Biochemist: The target is a protein of the lipocalin/cytosolic fatty-acid binding family: MSFYGKKYKKTRLENSEEFMELLKVPEPTRQMLRNMDTISTFQKNDDGSIQYIVFKAGAEAFNQKITPGVDADFKTPDGSNAKVHFELKGDTLESVITLSNGHKLHLDRIFEGNTMKQIAWKEGLDLKSITYYEVV

The starting design is a 78-residue minibinder: NEVLVKIEKLSDDEQRITIYWDEDGDVREYLIIEYNNKTNTAIFYFPLVDDEDKEAAEIFLILATLTGDVAIADPYNQ

Structure prediction before any mutation:
């Protein structure tokens, strides 16, 4: 069954505290990443892109267009540029993040039945942070 | 201590997300994201991040944006 249109809610975090500690994540960002209160959905747009929509307290709070095969640019005022590249391979939405210093992170979303696993890791480190979601 | 978020629609194509750190009533801008839906480009400002921590901040700002975790429970203006 398609993952499009299903509403996903976080059920469990695995290795997230260890991951954040290893990468020295600042506390304000850790608080955001610990959030369990949002509902996420993926909608298919007519042009083949994916609309990623996040709801909080029943209202749309965040909305992002994901275009597989097209880089999104993330810039800082000092001229640094990071890139995010998406690919959709069957029921896996892959994200590769190339940081401004050339280091790479991955964020993969694996859809199976009524579940999604969201897996984050940095290349070169042997630790993966997993967020489990279930359809609600 | 908590994170607060303000989301502003600047135009049909442009959003600004301001993330605040509230430390015992002292509310300061922690991160600002200006995202353009037409160019698919984000510009990030790190007012409270030390230079030595910039890679970590970049990593987790991008992850929090991609996962939608920037949409947290207690927006500053709501």
């Amino acid at each position: 069954m398609s993952f499009y249109g299903k509403k996903y809610k976080k059920t469990r975090l695995e290795n997230s505290e260890e991951f954040m500690e290893l990468l020295k994540v600042p506390e304000p960002t850790r608080q955001m990443l610990r959030n369990m209160d949002t509902i996420s959905t993926f909608q298919k747009n007519d042009d083949g892109s994916i609309q990623y929509i996040v709801f909080k307290a029943g209202a749309e709070a965040f909305n992002q267009k994901i275009t597989p095969g097209v880089d999104a640019d993330f810039k800082t005022p000092d001229g640094s540029n990071a890139k995010v590249h998406f690919e959709l391979k069957g029921d896996t939405l892959e994200s590769v993040i190339t940081l401004s210093n050339g280091h790479k992170l991955h964020l993969d979303r694996i859809f199976e039945g009524n579940t999604m696993k969201q897996i984050a890791w940095k290349e070169g480190l042997d630790l993966k942070s997993i967020t489990y979601y279930e359809v609600v | 201590n908590e994170v607060l978020v303000k989301i502003e629609k600047l135009s049909d194509d442009e959003q600004r997300i301001t993330i605040y750190w509230d430390e015992d009533g002292d509310v300061r801008e922690y991160l600002i994201i200006e995202y353009n839906n037409k160019t698919n480009t984000a510009i990030f400002y790190f007012p409270l991040v030390d230079d030595e921590d910039k890679e970590a901040a970049e990593i987790f700002l991008i992850l929090a944006t991609l996962t939608g975790d920037v949409a947290i429970a207690d927006p500053y203006n709501q």

Where do they meet?

Structural biologist: The binder's helix lies against hydrophobic target residues, including F62, F74, I97, L99 and L107. Its fourth strand pairs with the target backbone at D73 and K75, while its other strands reach the target helix around P28, Q31 and M32. All the structures and binding effects here come from computation, not experiment.

Biochemist: What does W21F do, in the binder's second strand?

Structural biologist: It leaves predicted binding about the same, so the starting design remains the incumbent, our best so far. Tryptophan rests against target E27, P28 and Q31, whereas phenylalanine reaches only P28. The larger ring's extra coverage seems dispensable.

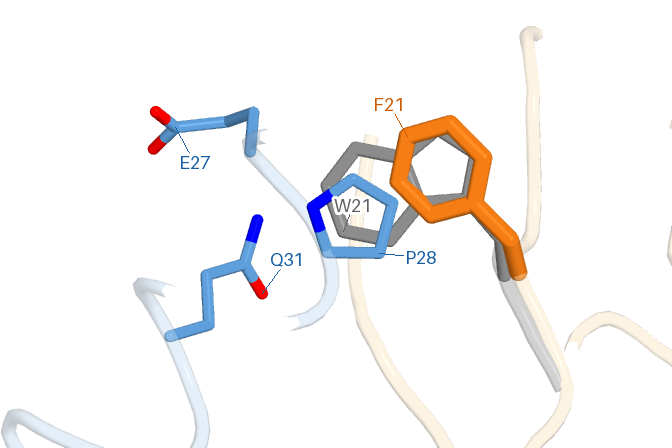
Binder mutation W21F beside target E27, P28 and Q31, with the old side chain gray, the new one orange and target residues blue. In every panel, a dashed line is a polar contact in that particular model; the text goes by what most predictions agree on, which may be fewer bonds.

Biochemist: And T65F, in the binder's helix?

Structural biologist: This mutant outperforms the start in silico and becomes the incumbent. Threonine already touches target F62 and F74; phenylalanine keeps both and adds Q64. An aromatic ring probably fills the space by those target rings better than a small polar side chain. Elsewhere, binder N1 gains a backbone hydrogen bond to target Q31.

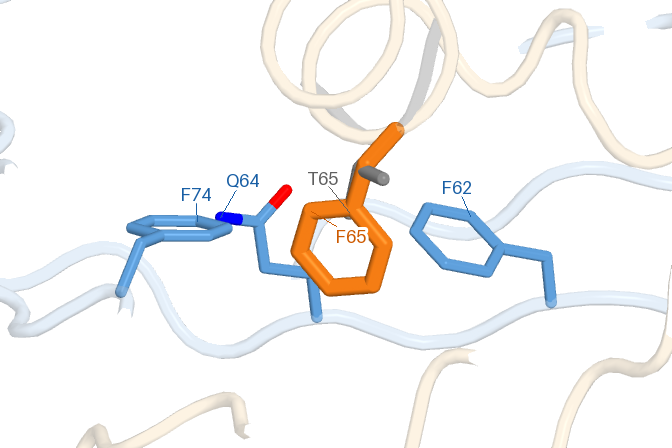
Binder mutation T65F with target F62, Q64 and F74.

Biochemist: What about F65P at the same position?

Structural biologist: It is a poorer predicted binder, so F65 stays. Proline retains target F62 but loses Q64 and F74. It also lacks the amide hydrogen that a helix uses for backbone bonding, so strain may compound the lost packing.

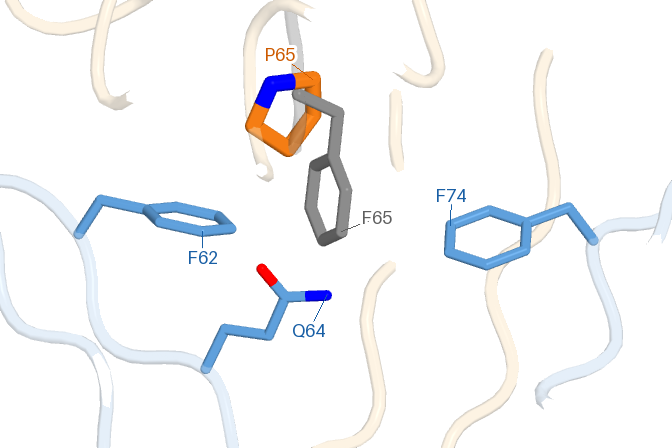
Binder mutation F65P with target F62, Q64 and F74.

Biochemist: How do F46S, in a binder loop, and L66W, in the helix, fare together?

Structural biologist: The pair underperforms in silico and is dropped. Serine gives up the contact of F46 with target T76 and only grazes P77. Tryptophan keeps target V84, F86 and the backbone hydrogen bond to R109, but trades I97 and L107 for Q64 and F74. Binder A42 and F65 both lose target F74, which suggests crowding by the large ring, though neither mutation can be blamed alone.

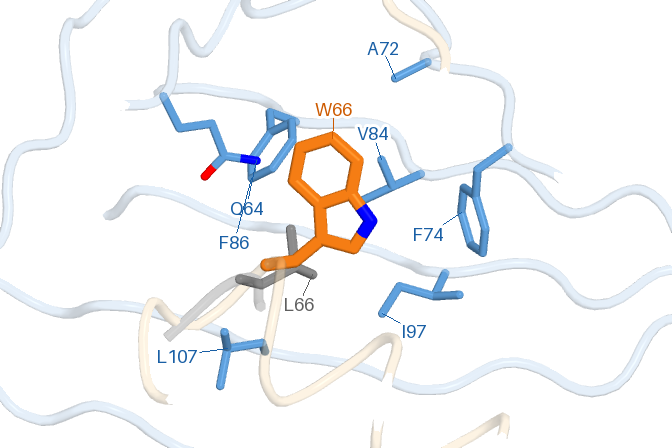
Binder mutation L66W among target Q64, F74, V84, F86, I97 and L107.

Biochemist: What happens with I72W, in the loop after the binder's helix?

Structural biologist: It ties with the incumbent in silico and is not kept. Tryptophan preserves isoleucine's contacts with target M32 and N35 and extends to Q31, but covering more of this surface brings no evident benefit.

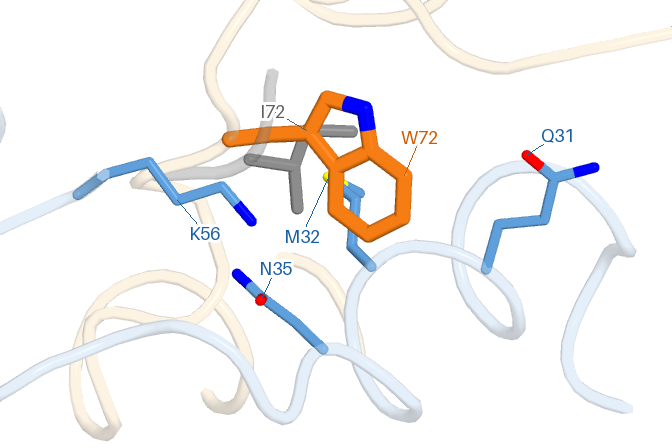
Binder mutation I72W near target Q31, M32, N35 and K56.

Biochemist: And I43N, on the binder's fourth strand?

Structural biologist: That is computed to be neutral, and isoleucine stays. Its contact with target P77 gives way to a faint one between asparagine and target K75. This strand pairs through its backbone, which may explain the tolerance.

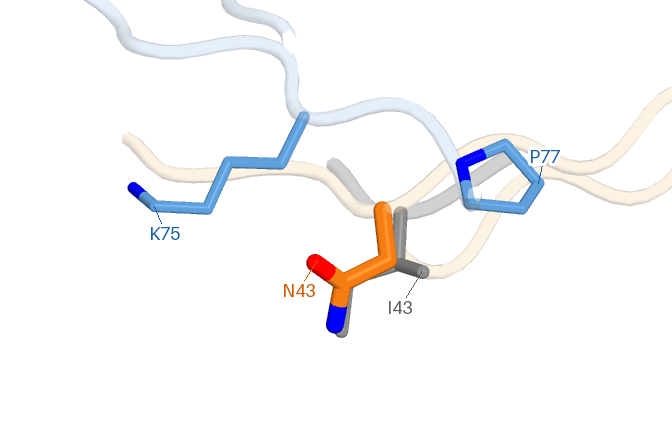
Binder mutation I43N beside target K75 and P77.

Biochemist: What does F60I do in the binder's helix?

Structural biologist: Predicted binding hardly moves, so the incumbent stands. Isoleucine holds target V25, T29 and L33 but loses the ring's contacts with F19 and L23. Binder I59 picks up target L23, perhaps compensating.

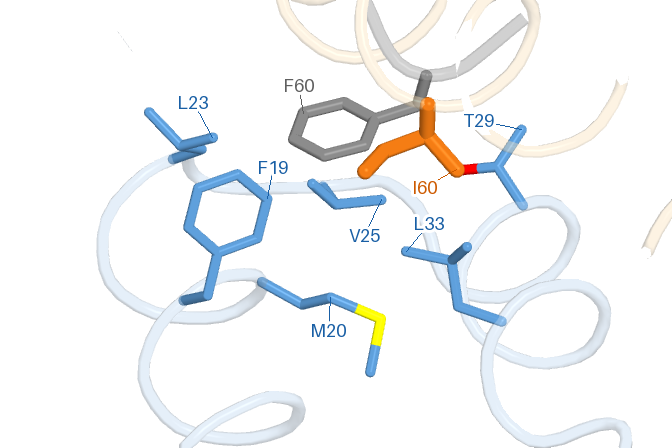
Binder mutation F60I among target F19, L23, V25, T29 and L33.

Biochemist: How about V70W, in the binder loop following the helix?

Structural biologist: It is a comparable predicted binder and is set aside. Valine touches target M32 and F62, while tryptophan touches A61 and F62, and binder I17 loses target F62. The added bulk appears merely to redistribute the packing.

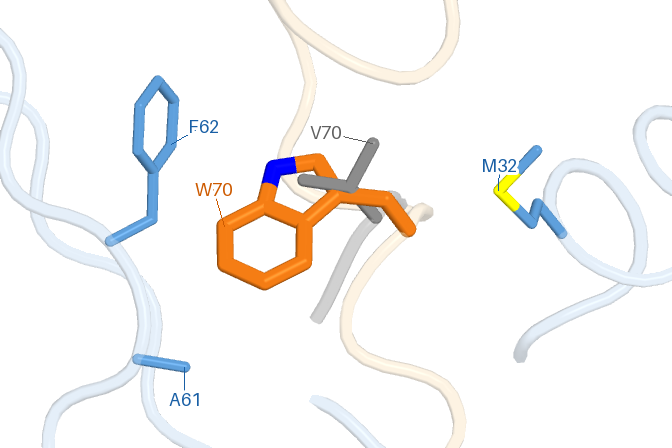
Binder mutation V70W with target M32, A61 and F62.

Biochemist: E2K reverses a charge on the binder's first strand. What follows?

Structural biologist: The computed effect is negligible, and the incumbent is unchanged. Both side chains only brush target Q31, and neither has a salt-bridge partner on the target.

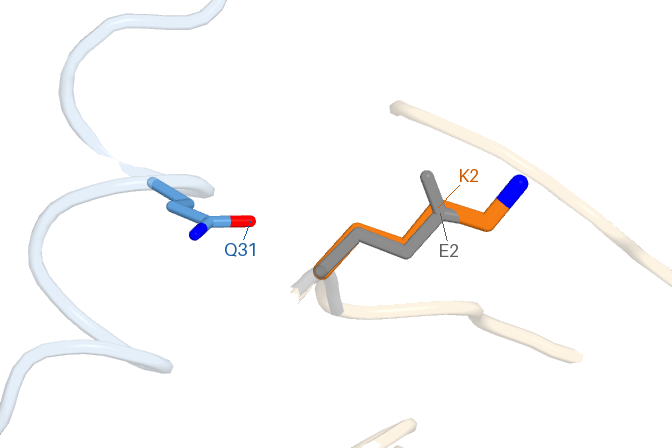
Binder mutation E2K beside target Q31.

Biochemist: Back in the binder's helix, what about F60Q?

Structural biologist: It performs about as well in silico, so phenylalanine remains. Glutamine leaves target F19, L23, V25 and L33, lying instead against P26 and T29 and hydrogen-bonding to T29. That polar interaction may offset the lost hydrophobic contact.

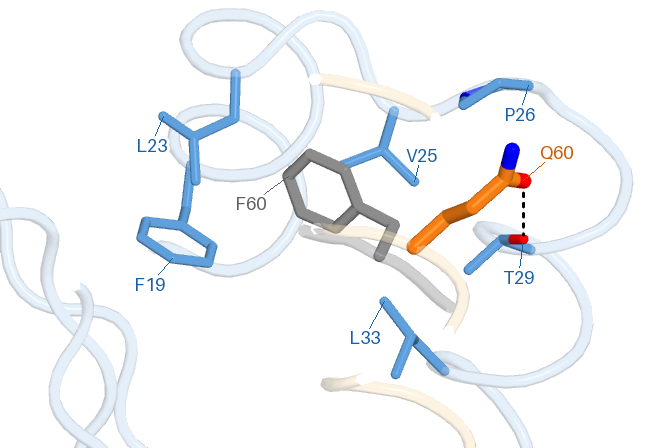
Binder mutation F60Q among target F19, L23, V25, P26, T29 and L33.

Biochemist: And N40H, on the binder's fourth strand?

Structural biologist: It is neutral in silico and is not carried forward. Histidine adds target V70 to the existing contact with A72. The backbone pairing with target D73 survives, and probably matters more than the side chain.

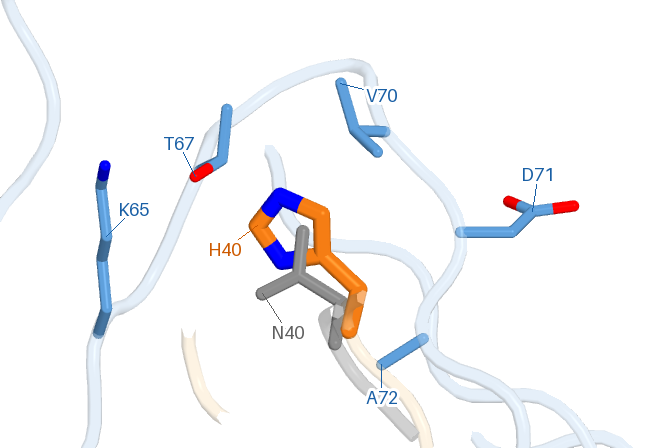
Binder mutation N40H near target V70, D71 and A72.

Biochemist: What comes of combining E2R, on the binder's first strand, with I72G, in its loop?

Structural biologist: This mutant is a far better predicted binder and becomes the incumbent, with F65 retained. Arginine, like glutamate, only skims target Q31. Glycine gives up isoleucine's packing against target M32 and N35 and makes a backbone hydrogen bond to K56, while binder D69 gains a hydrogen bond to target N35.

Glycine's flexibility may let the loop settle more comfortably. The neutral result for E2K also hints at the loop, but lysine is not arginine, and neither mutation appears alone. The credit belongs to the pair.

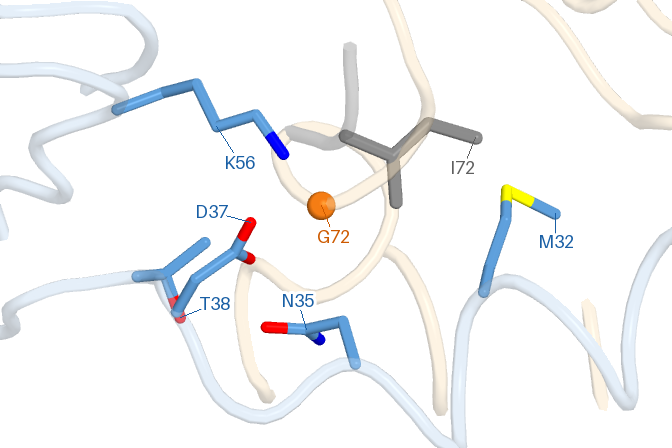
Binder mutation I72G near target M32, N35, D37, T38 and K56.

Biochemist: What about N37S, in the loop before the binder's fourth strand?

Structural biologist: It matches the incumbent in silico, and asparagine stays. Serine loses the hydrogen bonds to target N63 and the K65 backbone, scarcely reaching K65 at all. New contacts from the binder's helix to target T29, Q64 and L105 may balance that loss.

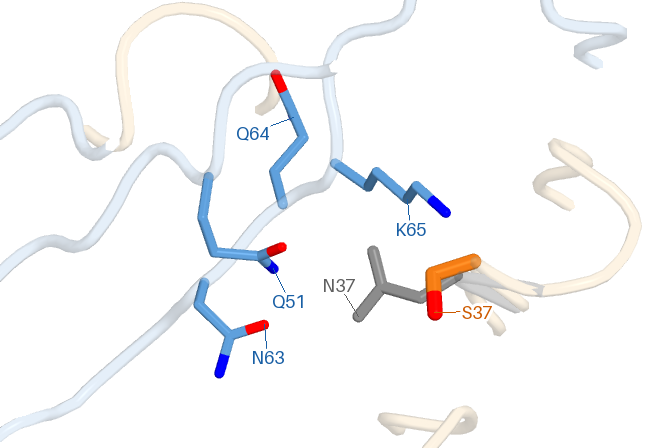
Binder mutation N37S beside target N63, Q64 and K65.

Biochemist: How does E58F fare, in the binder's helix?

Structural biologist: It is computed to be strongly favorable and joins the incumbent. Glutamate touches target L99 and hydrogen-bonds to the side chain and backbone of S100. Phenylalanine sacrifices those bonds but keeps L99 and nestles among target F74, K75, T76, S80 and A82. The likely explanation is that the ring fills a recess that glutamate leaves open, burying surface without the cost of stripping water from a charge.

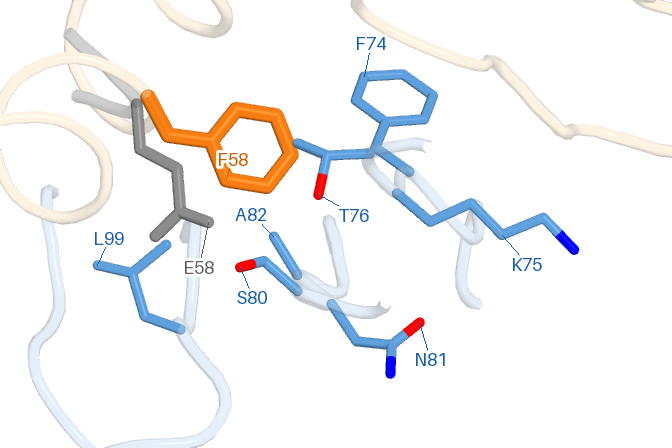
Binder mutation E58F among target F74, K75, T76, S80, A82 and L99.

Biochemist: And Q15N, on the binder's second strand?

Structural biologist: Predicted binding is essentially unchanged, so glutamine is retained. It touches target F62 and hydrogen-bonds to the N63 backbone, whereas the shorter asparagine makes no lasting contact. Those interactions apparently contribute little.

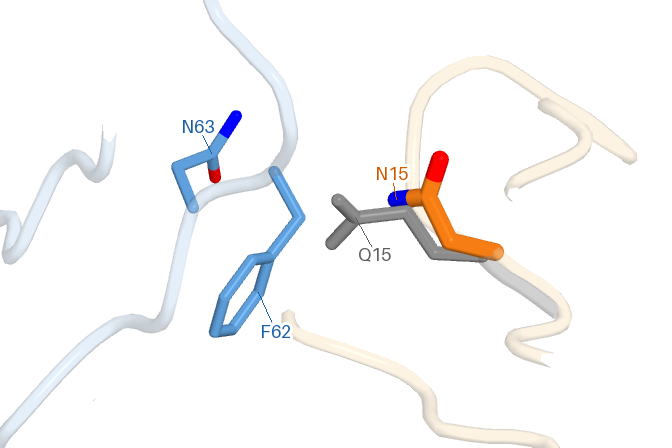
Binder mutation Q15N beside target F62 and N63.

Biochemist: What does Q15E do there?

Structural biologist: It is an equivalent predicted binder, and the incumbent holds. Glutamate still reaches target F62, but the bond to the N63 backbone disappears, as expected when a carboxylate replaces an amide that can donate a hydrogen bond.

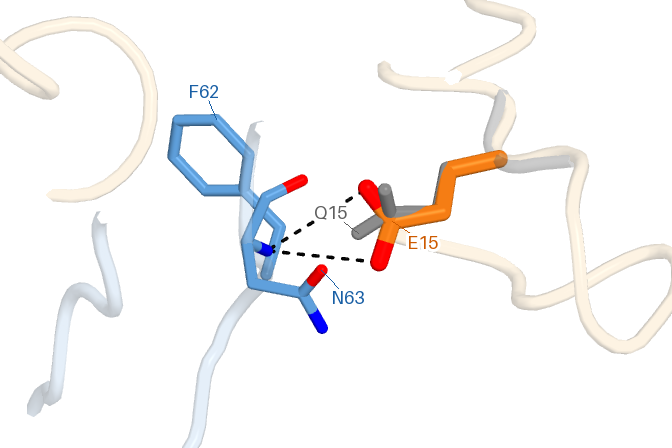
Binder mutation Q15E beside target F62 and N63.

Biochemist: How about F60M, in the helix of this incumbent?

Structural biologist: It underperforms in silico and is rejected. Phenylalanine now touches target F19, L23, V25 and L105; methionine keeps all but L105, and binder I59 loses target I97. Since isoleucine and glutamine are tolerated in an earlier incumbent, this is no general demand for a ring. The position may be more sensitive in the present background, but the contacts do not settle why.

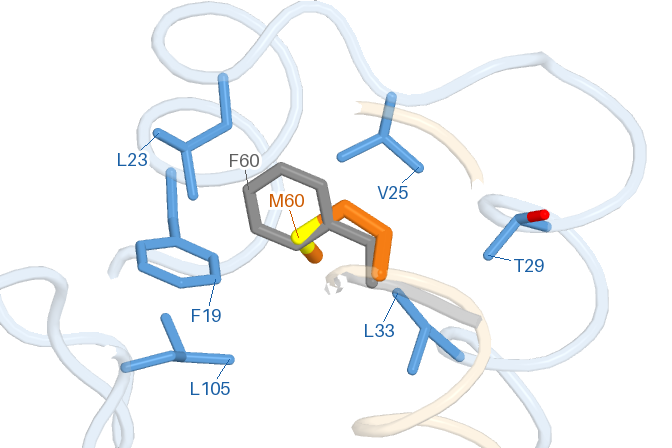
Binder mutation F60M among target F19, L23, V25 and L105.

Biochemist: What happens with A71D, in the loop after the binder's helix?

Structural biologist: It is computed to be unfavorable, so alanine stays. Aspartate exchanges contact with target F62 for a salt bridge to K56 and a backbone hydrogen bond to N35. Meanwhile, binder D69 loses its bond to target N35, and binder V3 loses target P28 and its backbone bond to Q31. The new salt bridge may not repay those disruptions and the cost of partly burying a charge.

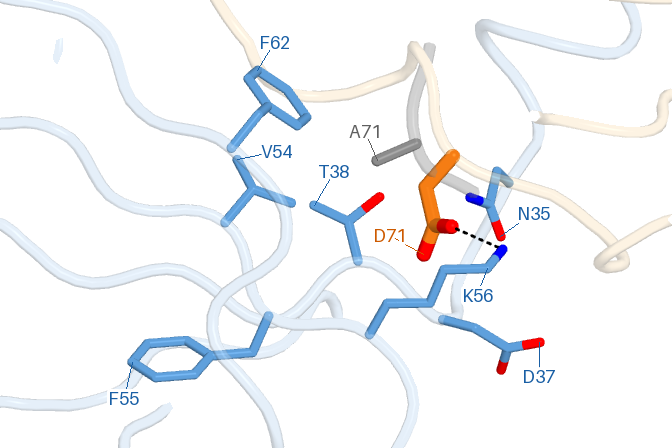
Binder mutation A71D near target N35, K56 and F62.

Biochemist: And Q15Y, on the binder's second strand?

Structural biologist: It comes out level in silico and is not adopted. Tyrosine keeps target F62 and both touches and hydrogen-bonds to N63, while binder L66 loses target F86. As with asparagine and glutamate, the position seems permissive.

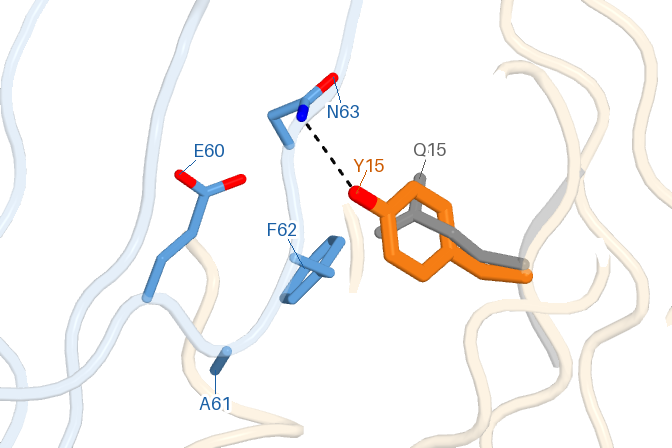
Binder mutation Q15Y near target E60, A61, F62 and N63.

Biochemist: Which design ranks highest overall?

Structural biologist: The one carrying E2R, E58F, T65F and I72G. It is a far better predicted binder than the start, and its interface is modelled with confidence. Its sequence is: NRVLVKIEKLSDDEQRITIYWDEDGDVREYLIIEYNNKTNTAIFYFPLVDDEDKEAAFIFLILAFLTGDVAGADPYNQ

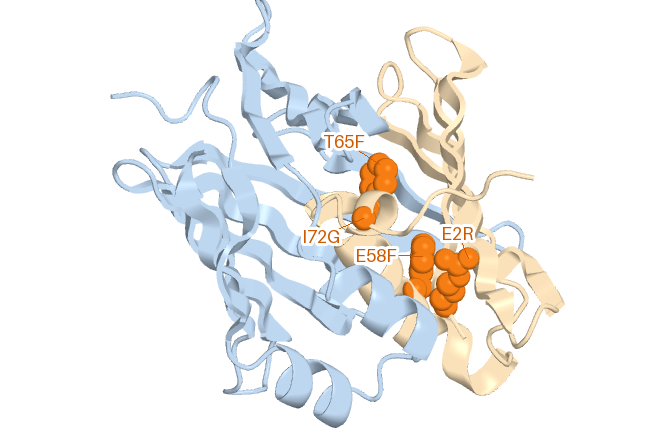
The final complex, with the target pale blue, the binder pale orange and side chains that differ from the start as orange spheres.

Biochemist: So what does this target want from a binder?

Structural biologist: The predictions favor a hydrophobic helix face with phenylalanine at binder positions 58 and 65, both touching target F74. Around them, binder I59, I62, L63 and L66 supply aliphatic packing, and F60 is preferable to methionine in the final background. Binder positions 40, 42 and 44 hold the target's strand through backbone pairing.

In the loop after the helix, the predictions favor G72, together with R2 on the first strand, and alanine over aspartate at 71. Nearby, binder D69 offers an acidic partner to target K10 and N35. Binder positions 15, 21, 37, 40, 43 and 70 tolerate the substitutions examined, without predicted gain.

The predictions argue against proline at 65 and against combining S46 with W66, and they show no reward for tryptophan at 70 or 72. Added bulk appears most useful where the helix has room to fill, and a new hydrogen bond or salt bridge should be weighed against the contacts it displaces.